Designing a minibinder against shikimate kinase

The target was shikimate kinase from Pseudomonadota.

Target sequence: MEHSDNIFLVGMMGAGKTTVGRQLARRLHKRFVDCDHEIEARTGVSIPTIFEIEGEAGFRRREAATIEALAQESGLVLATGGGAVLDPASRAHLKSGGWVVYLDVPPDVLWARTRGDRNRPLLQVADPRARVRELHGLRDPLYREVADYIAESGQGSPLSIVRKLEREYLNRCAA

Starting minibinder: SEDESVLNFLVDYGEFYYDEMKESARKFVKENGIEVDEDDTDEEVLGKALATRKLQIAFIKYFLRNA

The predicted pose of the binder on its target:
């Protein structure tokens, strides 16, 4: 079994990586992994605790180590954290370890999706639009650099995106 | 900077820790002299704690220290 049978999802927080990833894994009979949950499992502490004790730099080191380990497995659909692509070694591990999909949701579309979404109350309360645009601008080139396939998920339903990704993945495997 | 790291935490992880942030917000606003109404919900108090960029930085630093 080749490492290339993994699927790695990258993109901003709120792009639907967990929802799409879980459904895609079910359809392809793969194991779904959420990288942030895996970091907490491996360290035994929460992400806020890591940030408090070791700062963002410490969190990024643990994130990179987790991605390196997971990228060596097989049969995964991995949802990565929004900032995982900041580390060049992580980008290299993702590119060599499987099929990388960028769930591309522009900030304005992400913002429109969250106005009625009860699962995104911070965006409605804190009004973080400027920061989201700034982070998207910094990260989008890195998502595009690492991606094998770019999926525009802003207009379609999660199911339609999952079906499209399943189709694209199986076509890739048949080639 | 630490300020940018704190704002990155808010954007990337605030949703996962929303309930915990709500629990911290009332004490933070009280300690920082931010007025709240008796009728304010926990959501509304958190909104006041995060109302400006400066407050967002201060609140998340507070939250991480007390997590």
């Amino acid at each position: 079994m080749e490492h290339s049978d993994n699927i790695f999802l990258v993109g901003m927080m709120g792009a639907g990586k967990t929802t799409v990833g879980r459904q895609l894994a079910r359809r392809l009979h793969k194991r779904f992994v959420d990288c942030d949950h895996e970091i907490e499992a491996r360290t035994g502490v929460s992400i806020p605790t890591i940030f408090e004790i070791e700062g963002e730099a410490g969190f990024r080191r643990r994130e990179a180590a987790t991605i390196e380990a997971l990228a060596q497995e097989s049969g995964l659909v991995l949802a990565t954290g929004g900032g995982a692509v900041l580390d060049p070694a992580s980008r290299a591990h993702l590119k060599s370890g499987g099929w990388v999909v960028y769930l591309d949701v522009p900030p304005d579309v992400l913002w429109a999706r969250t106005r009625g979404d009860r699962n995104r109350p911070l965006l409605q309360v804190a009004d973080p639009r400027a920061r989201v645009r700034e982070l998207h601008g910094l990260r989008d080139p890195l998502y595009r650099e690492v991606a094998d396939y770019i999926a525009e998920s802003g207009q379609g339903s999660p199911l339609s995106i999952v079906r499209k990704l399943e189709r694209e993945y199986l076509n890739r495997c048949a080639a | 900077s630490e300020d940018e790291s704190v704002l990155n935490f808010l954007v990337d992880y605030g949703e996962f820790y929303y309930d915990e942030m709500k629990e911290s917000a009332r004490k933070f606003v009280k300690e920082n002299g931010i007025e709240v109404d008796e009728d304010d919900t926990d959501e509304e108090v958190l909104g006041k704690a995060l109302a400006t960029r400066k407050l967002q930085i201060a609140f998340i630093k507070y939250f991480l220290r007390n997590a």

All the structures and binding outcomes that follow were computed, and none was measured in a laboratory.

We began with a step that paired Tyr13→His with Leu64→Met. The binder's Tyr13, in its first helix, had hydrogen-bonded to the target's Asp36 and lain against that residue, Ile47, Phe51 and Phe59. Leu64, in the third helix, had rested on the target's Pro48 and Phe51. The variant was predicted to bind more tightly, and it became the running best. His13 kept the hydrogen bond and the hydrophobic neighbors, Met64 took over the leucine's contacts, and the binder's Phe9 now reached the target's Ile47. A smaller ring may have fitted this partly polar pocket more comfortably, but either edit could have supplied the gain.

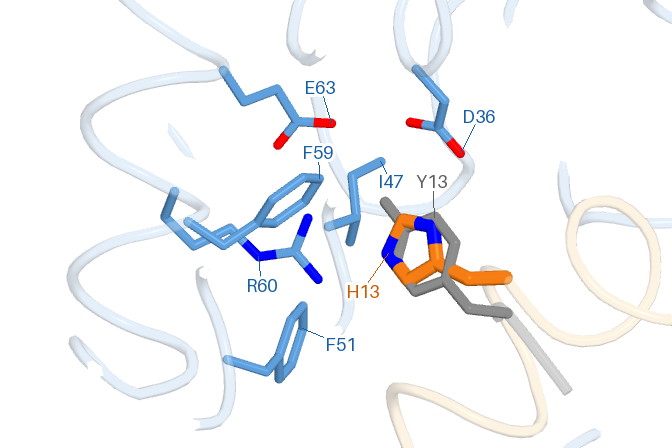
Tyr13→His beside the target's Asp36, Ile47, Phe51 and Phe59, with the old side chain in gray, the new one in orange and target residues in blue. These views use one predicted model apiece and draw its polar contacts as dashes; the text follows the consensus of the predictions, so the two can differ.

The second step was Phe9→Ile, in the first helix, where the ring had covered the target's Ile47, Pro48 and Phe51. Predicted affinity fell sharply, and the calculation could not place the binder with any confidence. Isoleucine is hydrophobic too, but it is shorter and branched near the backbone, so it probably could not replace a broad, flat ring.

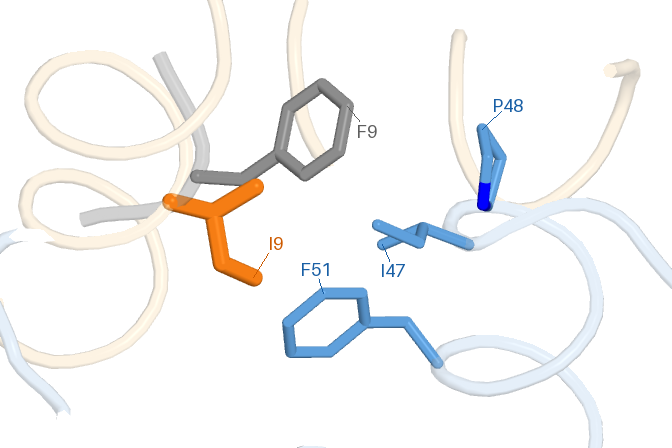
Phe9→Ile with the target's Ile47, Pro48 and Phe51.

Next came Gln56→Ala and Met64→Arg, both in the third helix. Gln56 had only grazed the target's Pro128, while Met64 had lain on Pro48 and Phe51. This pair came out behind in the prediction. Ala56 just brushed the target's Val125, and Arg64 kept the methionine's partners and added Glu52. Elsewhere, the binder's Asn8 lost its hydrogen bond to the target's Glu56. A charge beside a hydrophobic patch may have been costly, though the alanine could also have contributed.

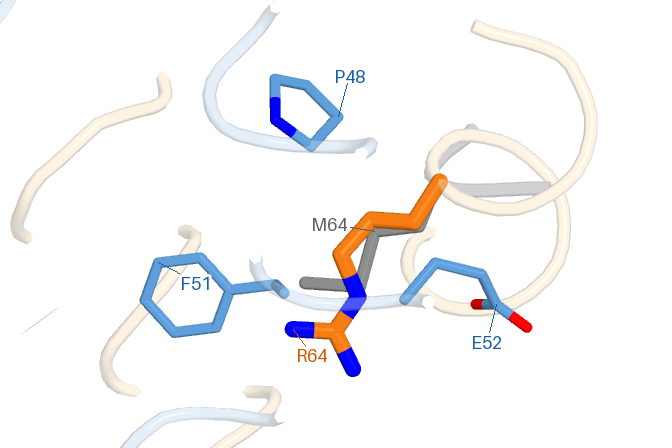
Met64→Arg with the target's Pro48, Phe51 and Glu52.

The fourth step combined Asn8→Tyr with Arg53→Ser. Asn8, in the first helix, had hydrogen-bonded to the target's Glu56 and Arg131, whereas Arg53, in the third, had no lasting contact with the target. The calculation strongly disfavored the variant. Tyr8 leaned on the target's Leu135 and made neither hydrogen bond, and Ser53 touched nothing consistently. A small amide can donate and accept hydrogen bonds at once, and losing that bridge seemed the likelier cause, although it was not tested alone.

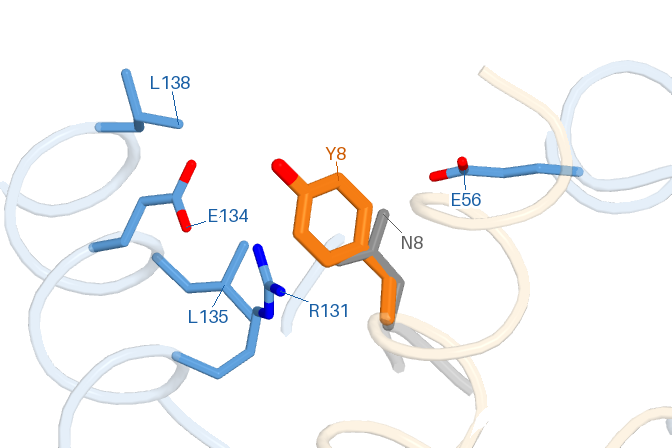
Asn8→Tyr with the target's Glu56, Arg131 and Leu135.

Then we had Asp12→Ala with Glu44→Arg. In the first helix, Asp12 had formed salt bridges with the target's Arg60 and Arg139. Glu44, in the second helix, had no regular partner on the target. The design was predicted to bind much more weakly. Ala12 made only glancing contact with the target's Met13, and Arg44 stayed clear of the interface. Taking a negative charge from between the arginines probably did the harm, with the caveat that the charge at position 44 was reversed at the same time.

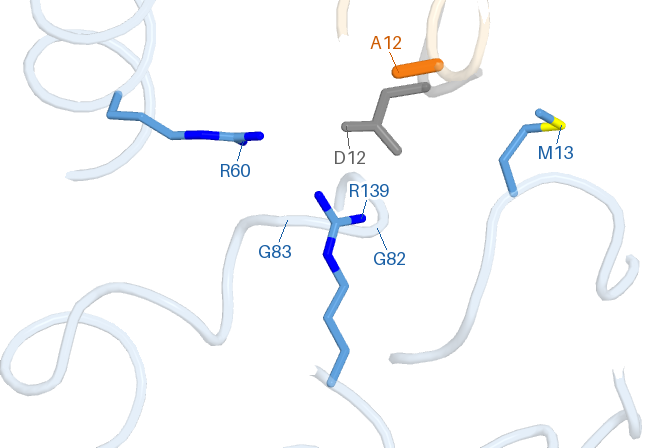
Asp12→Ala with the target's Met13, Arg60 and Arg139.

Step six brought His13→Asn and Glu43→Val. His13 had bonded to the target's Asp36 and nestled against Ile47, Phe51 and Phe59, while Glu43, in the second helix, had made a salt bridge with the target's Arg120. Predicted affinity fell. Asn13 held on to Asp36 and Ile47 but no longer reached the phenylalanines, and Val43 gave up the salt bridge for a faint touch on the target's Val125. Either the missing ring or the missing charge could have accounted for the loss.

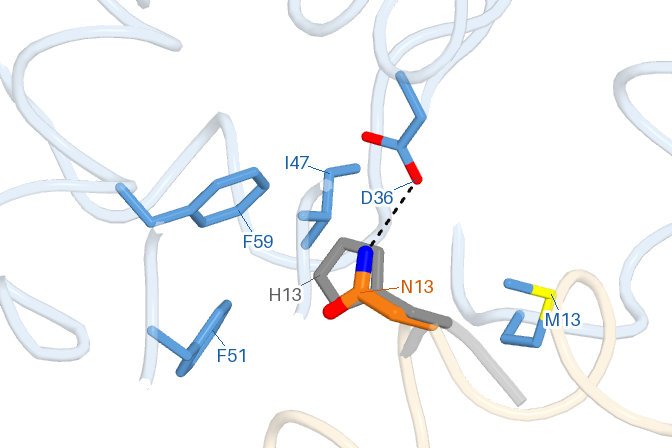
His13→Asn with the target's Asp36, Ile47, Phe51 and Phe59.

The seventh step was Leu46→Lys, at a second-helix position that had no steady contact with the target. The variant was predicted to bind far worse, and no reliable complex emerged. The contacts did not explain this. The leucine may have helped hold the binder's own helices together, a job for which a charged side chain is poorly suited.

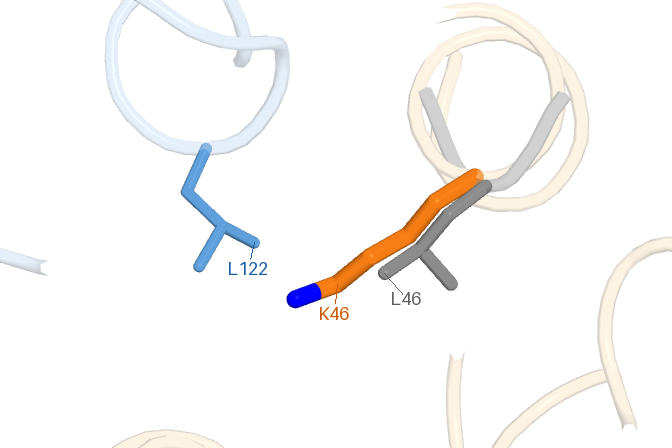
Leu46→Lys, overlaid on the earlier design's pose, with the target's Leu122.

In step eight, Phe16→Tyr came with Arg53→Leu. Phe16, in the first helix, had rested against the target's His37, and Arg53 still had no consistent partner. This design came out far behind in the prediction, with its position on the target uncertain. Nothing in the contacts showed whether the added hydroxyl or the lost arginine was responsible. Both variants that replaced Arg53 had now fared badly, but each carried another edit.

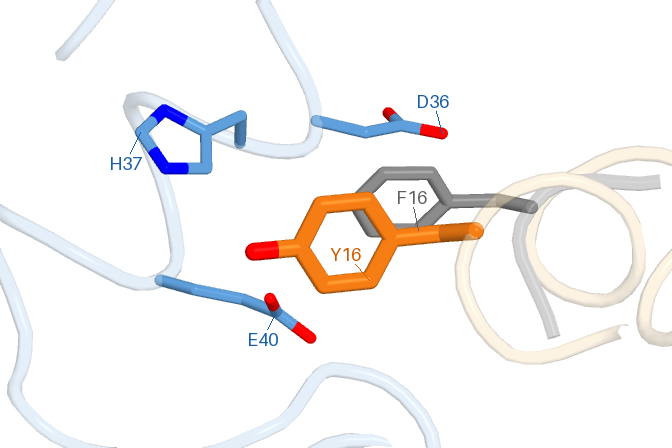
Phe16→Tyr, overlaid on the earlier design's pose, with the target's Asp36, His37 and Glu40.

Step nine made the single edit Phe16→Arg, again replacing the ring that lay on the target's His37. The calculation favored it, and it joined His13 and Met64 in the running best. Arg16 formed a salt bridge with the target's Asp34 and lay against Asp36, while the binder's Glu15 and Tyr18 regained contact with the target's Arg120 and Pro121, respectively. The surface near position 16 is acidic, so a long, positive side chain probably complemented it better than a neutral ring.

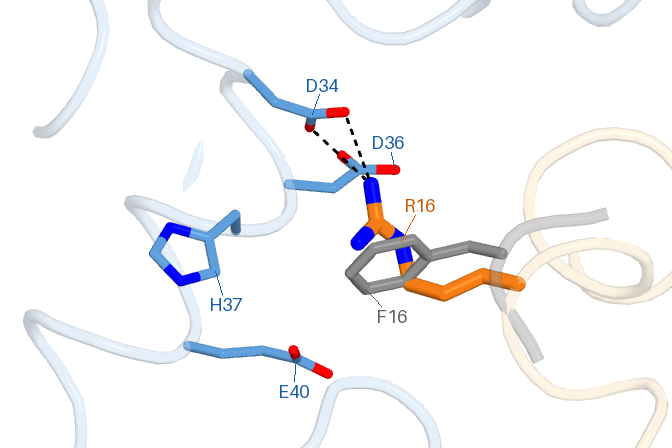
Phe16→Arg with the target's Asp34, Asp36, His37 and Glu40.

The tenth step joined Arg16→His to Leu55→Ile. Arg16 had been paired with the target's Asp34, and Leu55, in the third helix, had made no sustained contact with the target. The variant was predicted to bind more weakly. Neither new residue engaged the target steadily. Histidine is shorter than arginine and mostly uncharged, so the lost salt bridge was a plausible reason, though an effect of Ile55 could not be excluded.

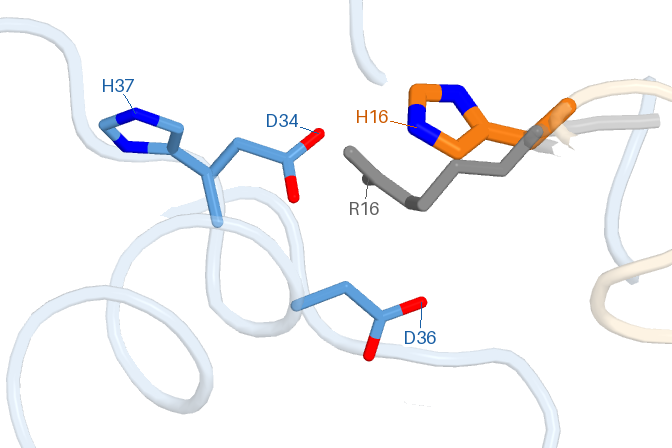
Arg16→His with the target's Asp34, Asp36 and His37.

Step eleven tried Phe9→Ile on the new running best, where the ring still spanned the target's Ile47, Pro48 and Phe51. Once more predicted affinity dropped steeply, and the binder found no dependable position. The salt bridge at position 16 apparently could not make up for the missing ring.

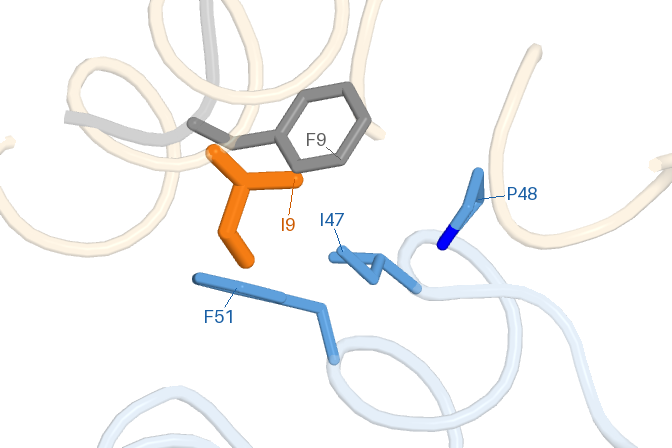
Phe9→Ile, overlaid on the earlier design's pose, with the target's Ile47, Pro48 and Phe51.

The twelfth step paired Glu15→Arg with Arg65→Gln. Glu15, in the first helix, had lain against the target's Arg120 and hydrogen-bonded to its backbone. Arg65, in the third helix, had scarcely reached the target's Glu52. The pair was heavily disfavored by the calculation, which gave no trustworthy arrangement of the complex. Repulsion between the new arginine and the target's Arg120 was a reasonable suspect, although both edits altered charge.

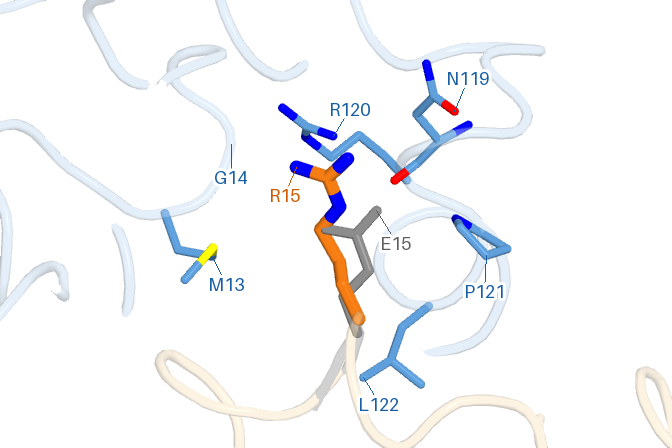
Glu15→Arg, overlaid on the earlier design's pose, with the target's Asn119, Arg120, Pro121 and Leu122.

After that came Glu15→Ala with Met64→Arg, replacing the glutamate on the target's Arg120 and the methionine on its Pro48 and Phe51. The design was predicted to bind far worse and again could not be placed confidently. Arg64 had appeared in step three with a milder loss and an intact complex, which pointed toward position 15 without proving the case. Since alanine brings no repulsion, the glutamate's own interactions may have been what mattered in both variants at this position.

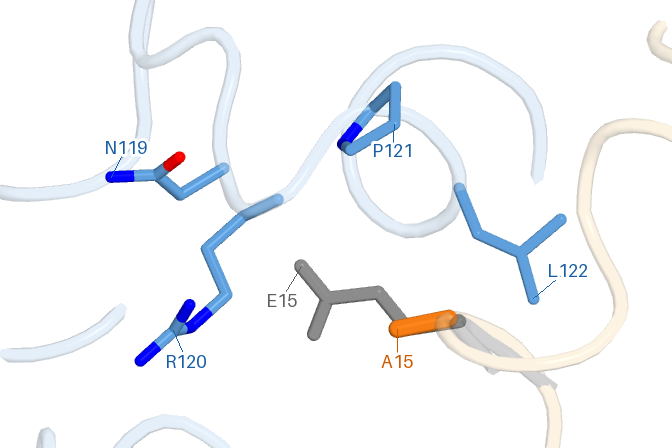
Glu15→Ala, overlaid on the earlier design's pose, with the target's Asn119, Arg120, Pro121 and Leu122.

Step fourteen was Val6→Ala, in the first helix, where the valine had no lasting contact with the target. The variant came out ahead in the prediction, and Ala6 was carried into the running best. It made no steady contact either, so the interface offered no explanation. Alanine suits a helix better than valine does, and it may have steadied the one that carried most of the binding residues.

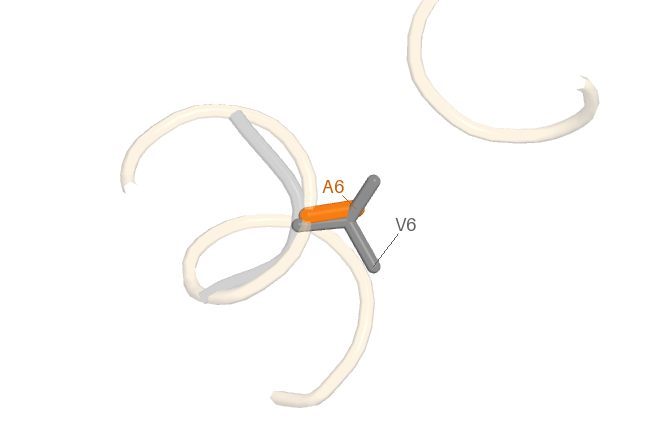
Val6→Ala, with no target residue close enough to be drawn.

The fifteenth step was Arg65→Lys. In the running best, that arginine had leaned on the target's Glu52. Predicted affinity was essentially unchanged, and the running best stayed as it was. Lys65 made the same contact, suggesting that either long, positive side chain could serve there.

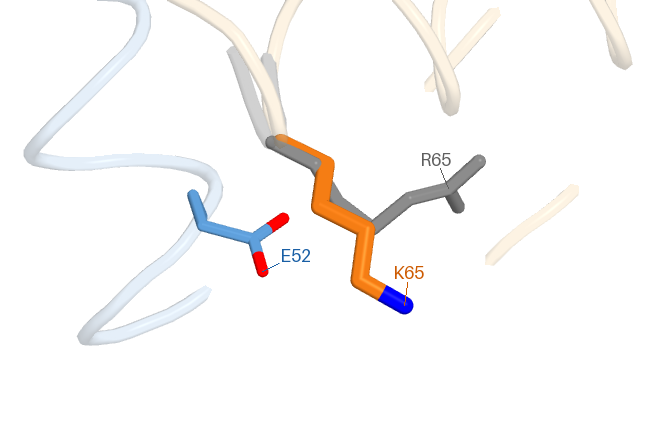
Arg65→Lys with the target's Glu52.

Step sixteen was Glu4→Arg, near the start of the first helix, where the glutamate had rested against the target's Arg131. Predicted affinity fell a long way. Arg4 found no steady partner, and the binder's Ser5 and Val11 lost their packing on the target's Glu56 and Val132, respectively. Like charges probably pushed apart and unsettled this end of the helix.

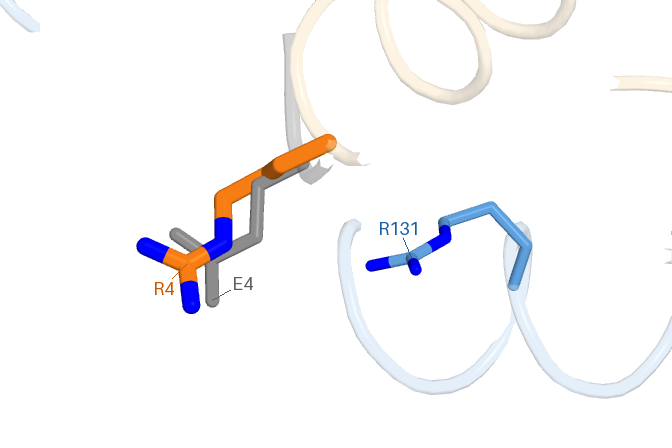
Glu4→Arg with the target's Arg131.

The seventeenth step was Phe9→Lys, replacing the ring over the target's Ile47, Pro48 and Phe51. This variant was predicted to bind much more weakly. Lys9 retained only Phe51, and the binder's Ser5 and Asn8 lost interactions with the target's Glu56, as did Glu4 with the target's Arg131. With both isoleucine and lysine disfavored, the patch seemed to call for the size and shape of an aromatic ring.

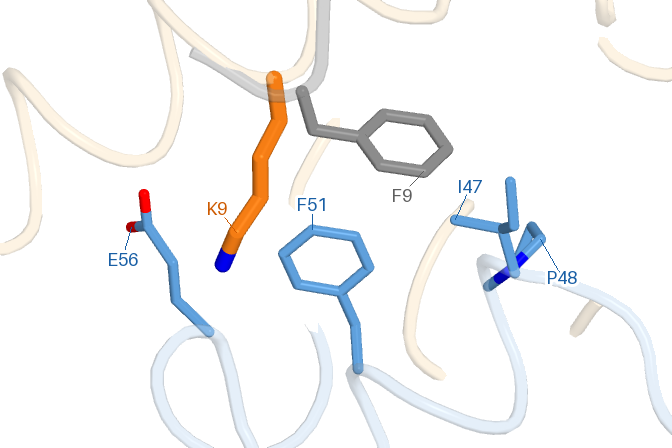
Phe9→Lys with the target's Ile47, Pro48, Phe51 and Glu56.

The best design overall was therefore the one from step fourteen, carrying Val6→Ala, Tyr13→His, Phe16→Arg and Leu64→Met. It was predicted to bind far more tightly than the starting design, with a confidently modelled interface.

Final minibinder: SEDESALNFLVDHGERYYDEMKESARKFVKENGIEVDEDDTDEEVLGKALATRKLQIAFIKYFMRNA

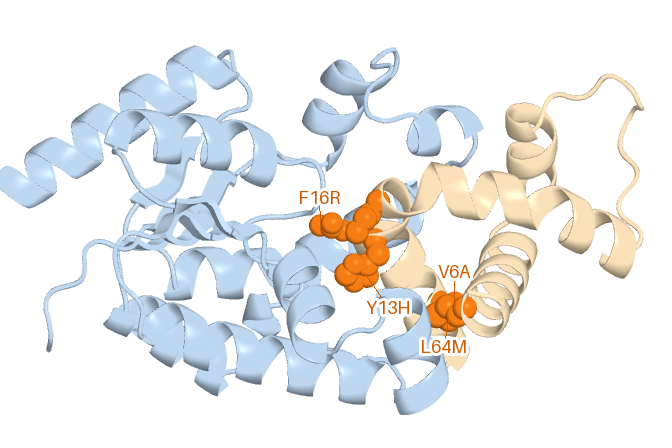
The whole final complex, with the target in pale blue, the binder in pale orange and the side chains that differ from the start as orange spheres.

So what did this target want? The predictions favored an interface carried mainly by the binder's first helix. Its clearest preference was for Phe9 on the target's hydrophobic patch of Ile47, Pro48 and Phe51. Around that patch, the best design placed Met64 and His13, a polar ring that also bonded to the target's Asp36, although neither was tested alone.

The predictions also favored matching the target's charges, with Arg16 at the target's Asp34 and Glu4 beside its Arg131. Paired edits suggested, less firmly, keeping Asp12 between the target's Arg60 and Arg139, Glu15 against its Arg120 loop, and Asn8 bridging its Glu56 and Arg131. Position 65 accepted arginine or lysine, and position 6 did better with alanine than with valine.

What the predictions advised against was removing the ring at position 9, turning a positive charge toward the target's arginines, and replacing Leu46 with lysine, even though that leucine had shown no steady contact with the target when it was changed.